Side-chain replacements in a nanobody designed against HycA

The target was the formate hydrogenlyase regulatory protein HycA from Shigella flexneri.

Target sequence: MTIWEISEKADYIAQRHRRLQDQWHIYCNSLVQGITLSKARLHHAMSCAPDKELCFVLFEHFRIYVTLADGFNSHTIEYYVETKDGEDKQRIAQAQLSIDGMIDGKVNIRDREQVLEHYLEKIAGVYDSLYTAIENNVPVNLSQLVKGQSPAA

Starting nanobody, numbered sequentially along the chain: EVQLVESGGGLVQPGGSLTLSCAASGFTISDYVMAWYRQAPGKKRELVAGIFDNGAAVYMDSVKGRFTISRDNAKNSVYLQMNSLRAEDTAVYYCAANRYVFRTPADYWGQGTLVTVSS

The two are predicted to dock like this:
């Protein structure tokens, strides 16, 4: 392998890495805009940490984190929930981000309505668990959401 | 030379209002997400408000309804209107420019302007 062959491979790797990071950031902007512009009463507020991940607060108590999974060239978006007290940060969903700007093969990262709908599907279990707990007057238990499962989407 | 220069900070009583300004030079803000951050003594710097290139705005929950961010691309400037100020709003306020509103460190930072809310 010549130095020029190595140089071509290195440039390809750098360009693909940069392109993936750009898609992640476009997704983040679309999601934030989707939440901000929505007329639906989601009780979903921004909580901005000085970090590389998105953080939202539900009902002034729960935090949802959205992050690109660790690892070079990871295409996996991860969704976490924890109580506001910072205990038991747990992954509740995943999605796949393509280099071409698609989520789970079907959602364009530039379409903020589709991005918002997709996000709400990924975290819907949080709303369902809270609703059920309150309706039955029992303590909230989000541990049933903690699975490494990727829903069929 | 890229610069972001904040102005408009000062001493104000609780319930009062201030307008912060941020003038950019050395680059054009039209392609950037612009944001205001603040840092209170002994605390981490936190995002207060952001405004996307298309004018959509996002706010921290604690300032929503009291603060308004705006941009004027023709004047290469960003503003933060702060109403109903409270003692807990006391901080150094920083203007920031980013491709993405939540990235820290920002691509560019201002030097900060102090806002003190005290009776």

Nothing was measured experimentally; all structures and binding effects are computational predictions.

The first variant replaced Y with F at position 100 in the binder's CDR3, where tyrosine lay against target H25 and N29. Predicted binding was essentially unchanged, and the starting design remained the parent. Phenylalanine kept those contacts and added target I26, with some shifts elsewhere, suggesting that the hydroxyl contributed little.

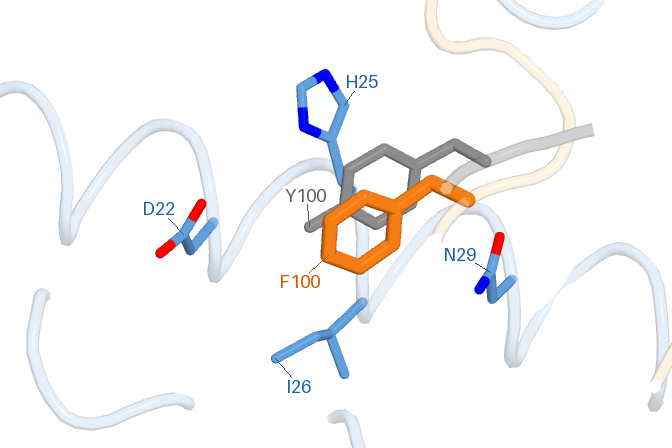
Y to F at position 100, with the old side chain gray, the new one orange, and target D22, H25, I26 and N29 blue. In every panel, a dashed line is a polar contact in that particular model; the description keeps to bonds found in a majority of the models.

Y to N at position 100 put a small amide in place of the ring beside target H25 and N29. This variant underperformed in silico and was dropped. It could not be placed reliably on the target, so loss of nonpolar surface is only a possible explanation.

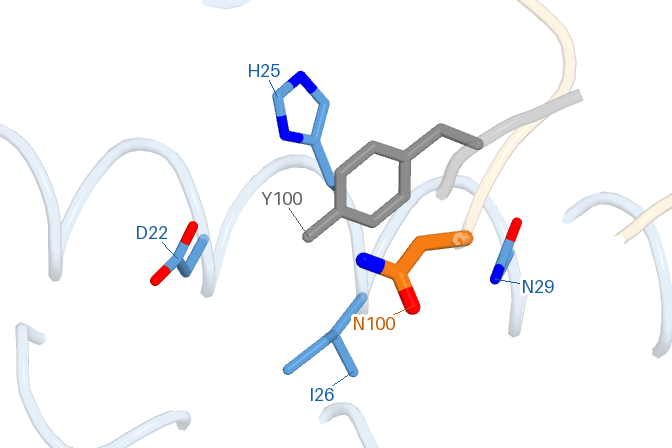
Y to N at position 100, near target D22, H25, I26 and N29.

Y to P at position 100 exchanged the same tyrosine for a residue that constrains the backbone. Binding was predicted to be weaker, and the parent was kept. No dependable binding geometry emerged to show why.

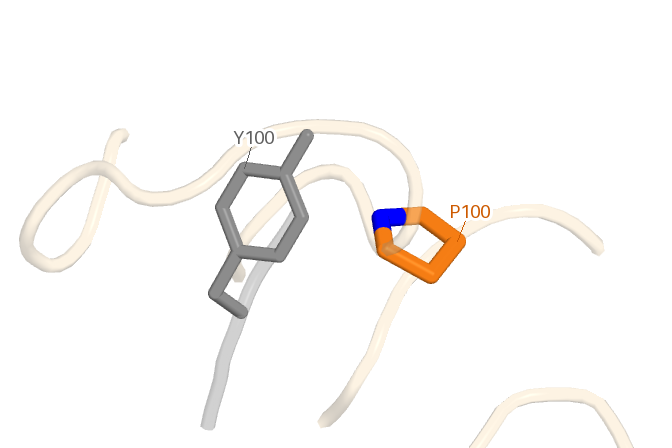
Y to P at position 100, with the parent overlaid on the new pose and no target residue in drawing range.

In CDR2, F to T at position 52 replaced a ring that rested on target N29, V32 and Q33. The variant was predicted to bind more weakly and was discarded. Its placement was uncertain, but threonine was plausibly too small to cover this stretch of helix.

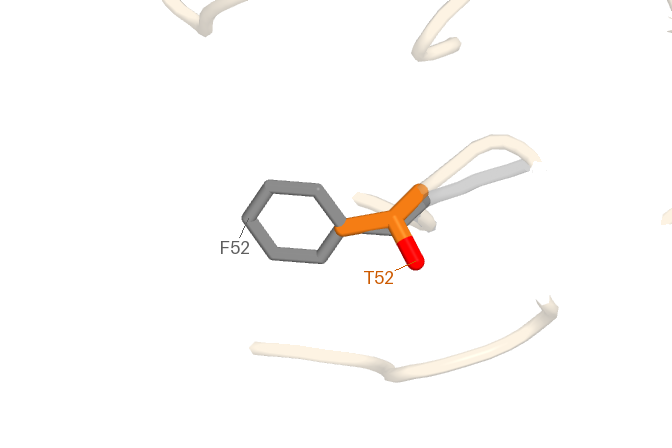
F to T at position 52, with the parent overlaid on the new pose and no target residue in drawing range.

T to H at position 104 altered a CDR3 residue that only grazed target P50 and D51. It underperformed the parent in silico and was not retained. The modelled complex was too uncertain to reveal a cause.

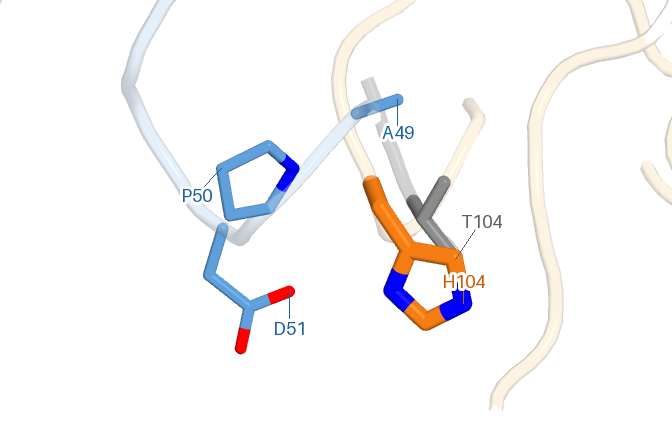
T to H at position 104, near target A49, P50 and D51.

A to I at position 56 enlarged a CDR2 side chain that touched target L37. This variant was predicted to bind more tightly and became the parent. Isoleucine kept L37 and also reached target Q33 and T36, probably burying helix surface that the alanine methyl group had left exposed.

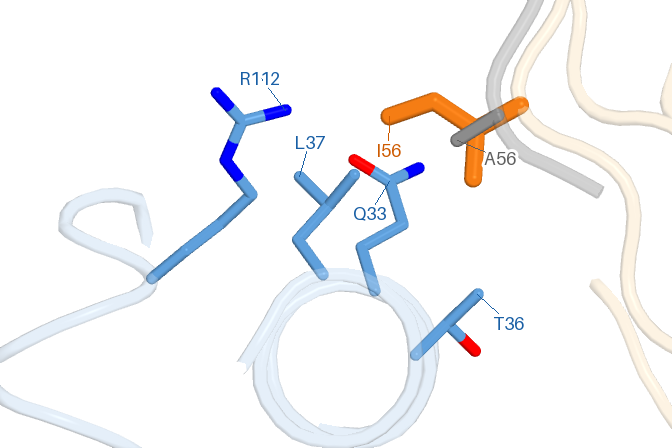
A to I at position 56, near target Q33, T36, L37 and R112.

V to E at position 101 introduced a charge in CDR3 where valine met target N29. Weaker binding was predicted, so valine stayed. Glutamate hydrogen-bonded to target H25 and lay against H25, C28 and N29, while binder T104 gained hydrogen bonding to target A49. The cost of partly shielding a carboxylate from water may have outweighed these gains.

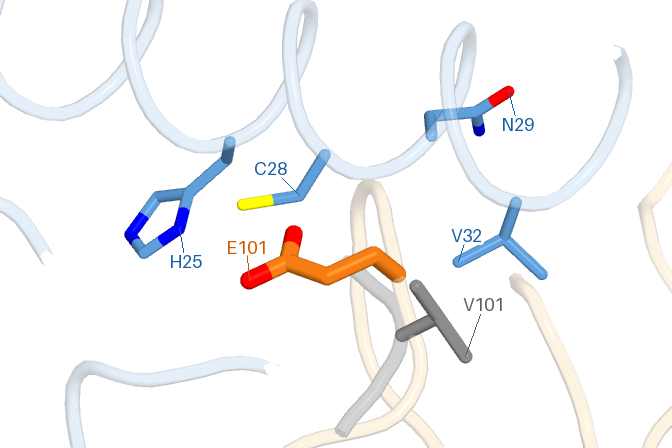
V to E at position 101, near target H25, C28, N29 and V32.

Y to F at position 100 was tested again in the I56 parent, whose tyrosine touched target H25. The two performed about equally in silico, and tyrosine was kept. Phenylalanine contacted target D22, H25, I26 and N29, but binder R99 came close to target R18. Repulsion between these positive charges may have offset the broader packing.

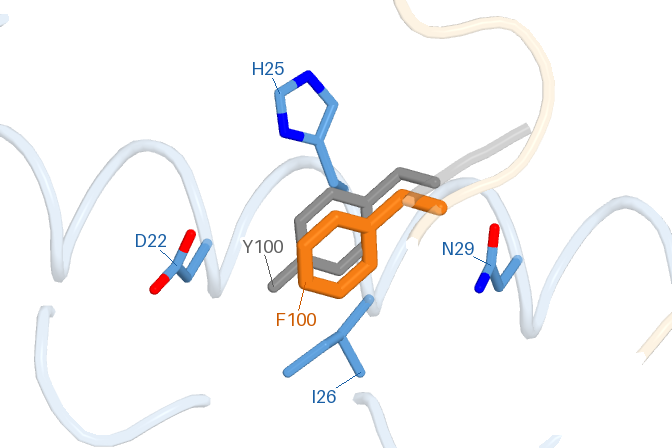
Y to F at position 100, beside target D22, H25, I26 and N29.

Y to P at position 100 was also repeated, removing the aromatic ring beside target H25. Predicted binding was comparable to that of the parent, which was retained. Proline kept the H25 contact, and its backbone hydrogen-bonded to target N29. Because the same replacement had been unfavorable before, I56 may have made the interface more tolerant of change here.

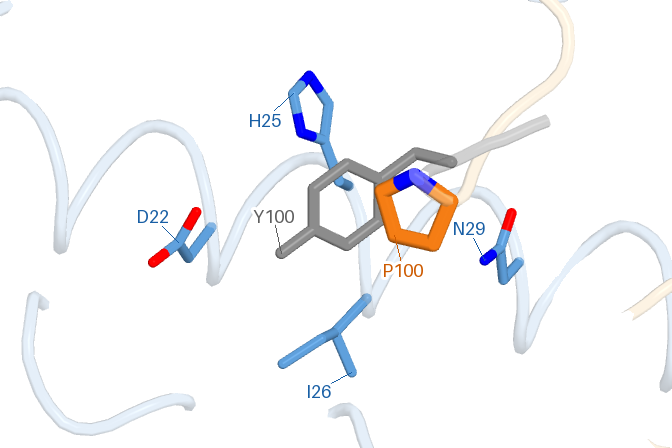
Y to P at position 100, near target D22, H25, I26 and N29.

V to F at position 58 placed an aromatic ring in CDR2 where valine contacted target V32 and M46. It outperformed the parent in silico and was carried forward with I56. The partners were unchanged, so the gain probably came from fuller coverage of the same hydrophobic patch.

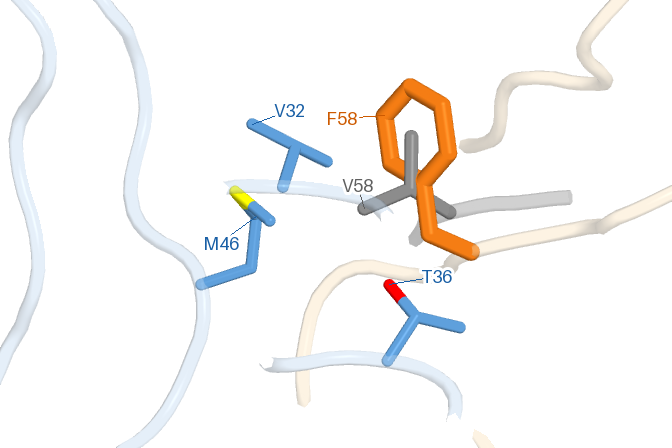
V to F at position 58, near target V32, T36 and M46.

F to M at position 102 changed a CDR3 residue that, in this parent, touched only target A49. Tighter binding was predicted, and the variant became the parent. Methionine lay between W24, H25 and C28 of the target helix and the target segment from P50 through L54. Binder R103 also gained a backbone hydrogen bond with target P50. The flexible, unbranched side chain apparently entered a recess less suited to a rigid ring.

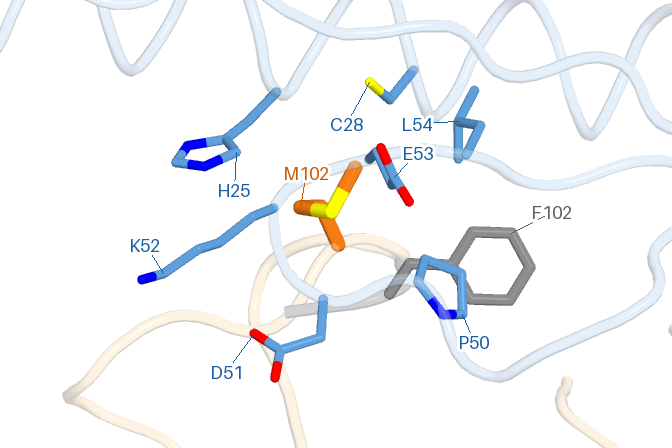
F to M at position 102, near target H25, C28 and P50 through L54.

F to L at position 52 substituted an aliphatic side chain for the ring on target N29, V32 and Q33. The variant was predicted to bind far more weakly and was rejected. No reliable pose was obtained. Together with the threonine result, this suggested a need for the broad, flat ring beyond hydrophobicity alone.

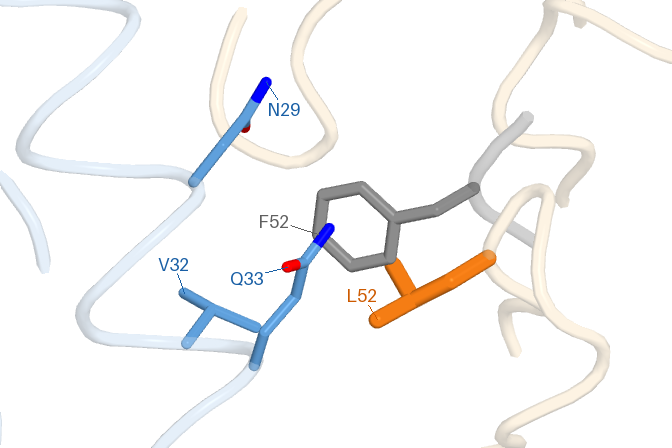
F to L at position 52, near target N29, V32 and Q33.

R to S at position 103 shortened a CDR3 residue that formed a salt bridge with target D51 and a backbone hydrogen bond with target P50. It underperformed in silico, and arginine was kept. Serine made no persistent contact, and binder M102 lost target W24, H25 and D51. Arginine therefore seemed both to pair with the acidic loop and to help seat its neighbor.

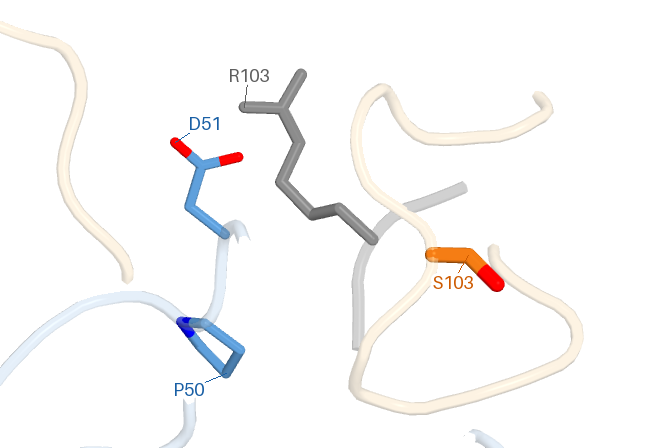
R to S at position 103, near target P50 and D51.

M to Y at position 102 put an aromatic ring where methionine lay among target W24, H25, C28 and P50 through L54. Much weaker binding was predicted, so methionine remained. Tyrosine hydrogen-bonded to the backbone of target K52 and E53 but lost H25 and L54. The new polar bonds apparently could not compensate for a poorer fit in the recess.

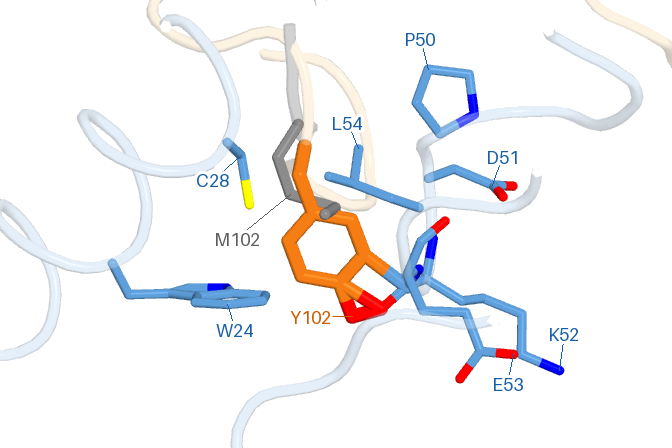
M to Y at position 102, near target W24, C28 and P50 through L54.

F to V at position 58 restored the starting residue at the contact with target V32 and M46. The reversion underperformed by a wide margin in silico and was not adopted. Valine touched target V32 and T36 but not M46, while binder I56 lost target T36 and binder Y100 lost target H25 and N29. The ring may thus have helped position the wider interface.

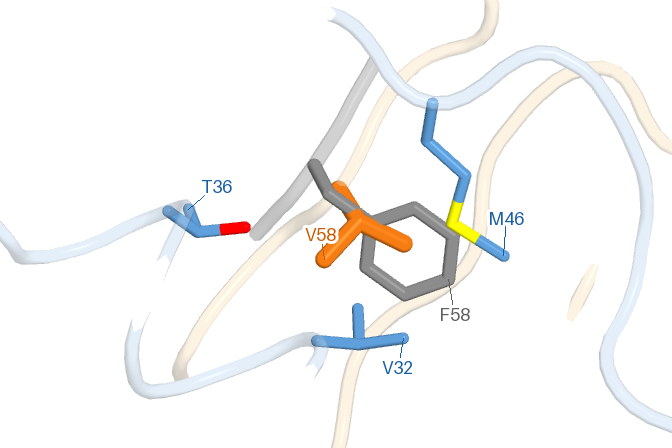
F to V at position 58, near target V32, T36 and M46.

V to Y at position 101 enlarged a residue that sat against target C28 and N29 and hydrogen-bonded to N29 through its backbone. This variant was predicted to bind much more weakly and was set aside. Tyrosine lay instead on target D22, H25 and I26, and binder M102 lost target W24. As with glutamate, a longer side chain seemed less suitable here than compact valine.

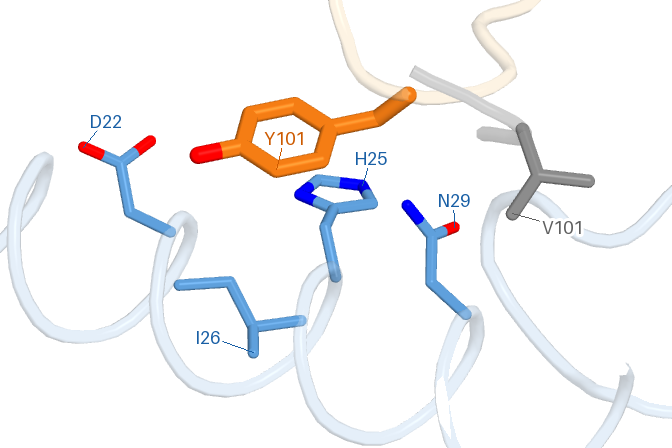
V to Y at position 101, with the parent overlaid on the new pose, near target D22, H25, I26 and N29.

N to H at position 54 replaced a CDR2 amide that hydrogen-bonded to target Q33. In silico it greatly underperformed the parent, which was kept. The variant had no well-defined placement, so it is only a conjecture that the bulkier imidazole could not reproduce that bond.

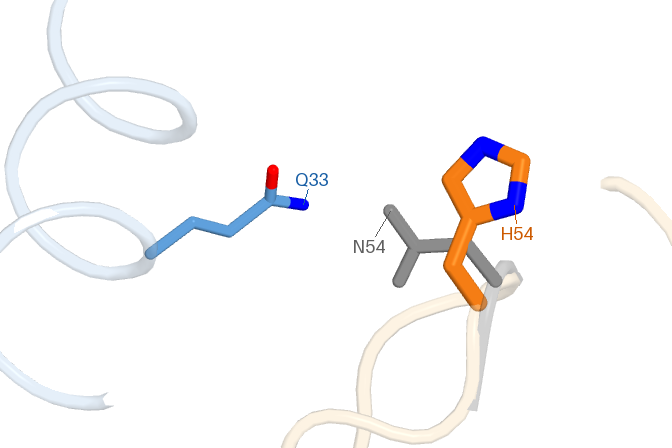
N to H at position 54, near target Q33.

R to T at position 99 removed a positive charge from a CDR3 site in marginal contact with target N29. The variant was predicted to bind more weakly and was not kept. Threonine likewise only brushed N29, but binder N54 lost its hydrogen bond to target Q33 and binder L47 lost target A49. Local contacts did not explain the result, which may have been indirect.

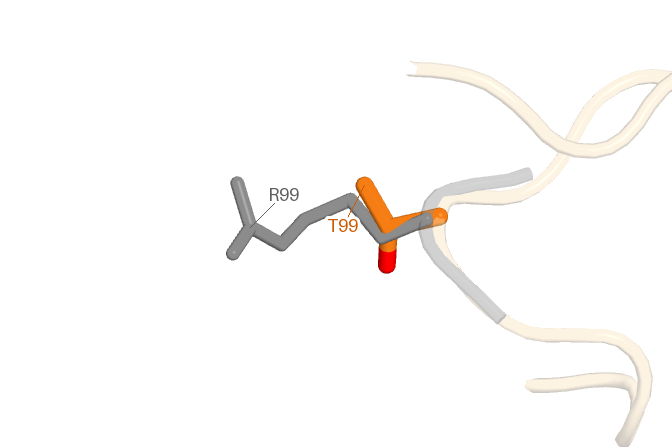
R to T at position 99, with no target residue close enough to be drawn.

The best design combined A to I at position 56, V to F at position 58 and F to M at position 102. It was predicted to bind far more tightly than the starting nanobody, and its interface was modelled with confidence.

Final sequence: EVQLVESGGGLVQPGGSLTLSCAASGFTISDYVMAWYRQAPGKKRELVAGIFDNGIAFYMDSVKGRFTISRDNAKNSVYLQMNSLRAEDTAVYYCAANRYVMRTPADYWGQGTLVTVSS

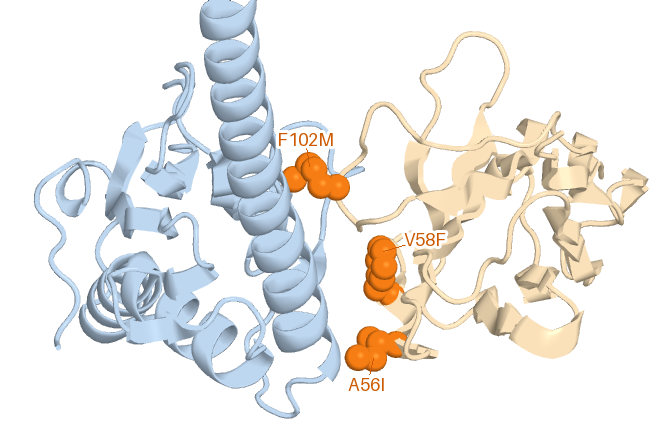
The final complex, with the target pale blue, the binder pale orange and the side chains that differ from the start as orange spheres.

Overall, the predictions favored large hydrophobic CDR2 side chains along the target helix: F52 on target N29, V32 and Q33, I56 on target Q33, T36 and L37, and F58 spanning target V32 and the strand residue M46. The amide of binder N54 added a hydrogen bond to target Q33. In CDR3, they favored compact V101 against target C28 and N29, flexible M102 between the target's helix and loop, and positively charged R103 at target D51. Binder framework residues Y37 and L47 met target A49, and binder M60 met target M46, but these were not varied.

Binder position 100 tolerated phenylalanine, and proline once I56 was present, without benefit. The predictions disfavored smaller side chains at binder positions 52 and 58, histidine at 54 or 104, threonine at 99, asparagine at 100, acidic or bulky residues at 101, aromatic rings at 102 and serine at 103. Added hydrogen bonds at 101 or 102 did not substitute for a well-fitting nonpolar side chain.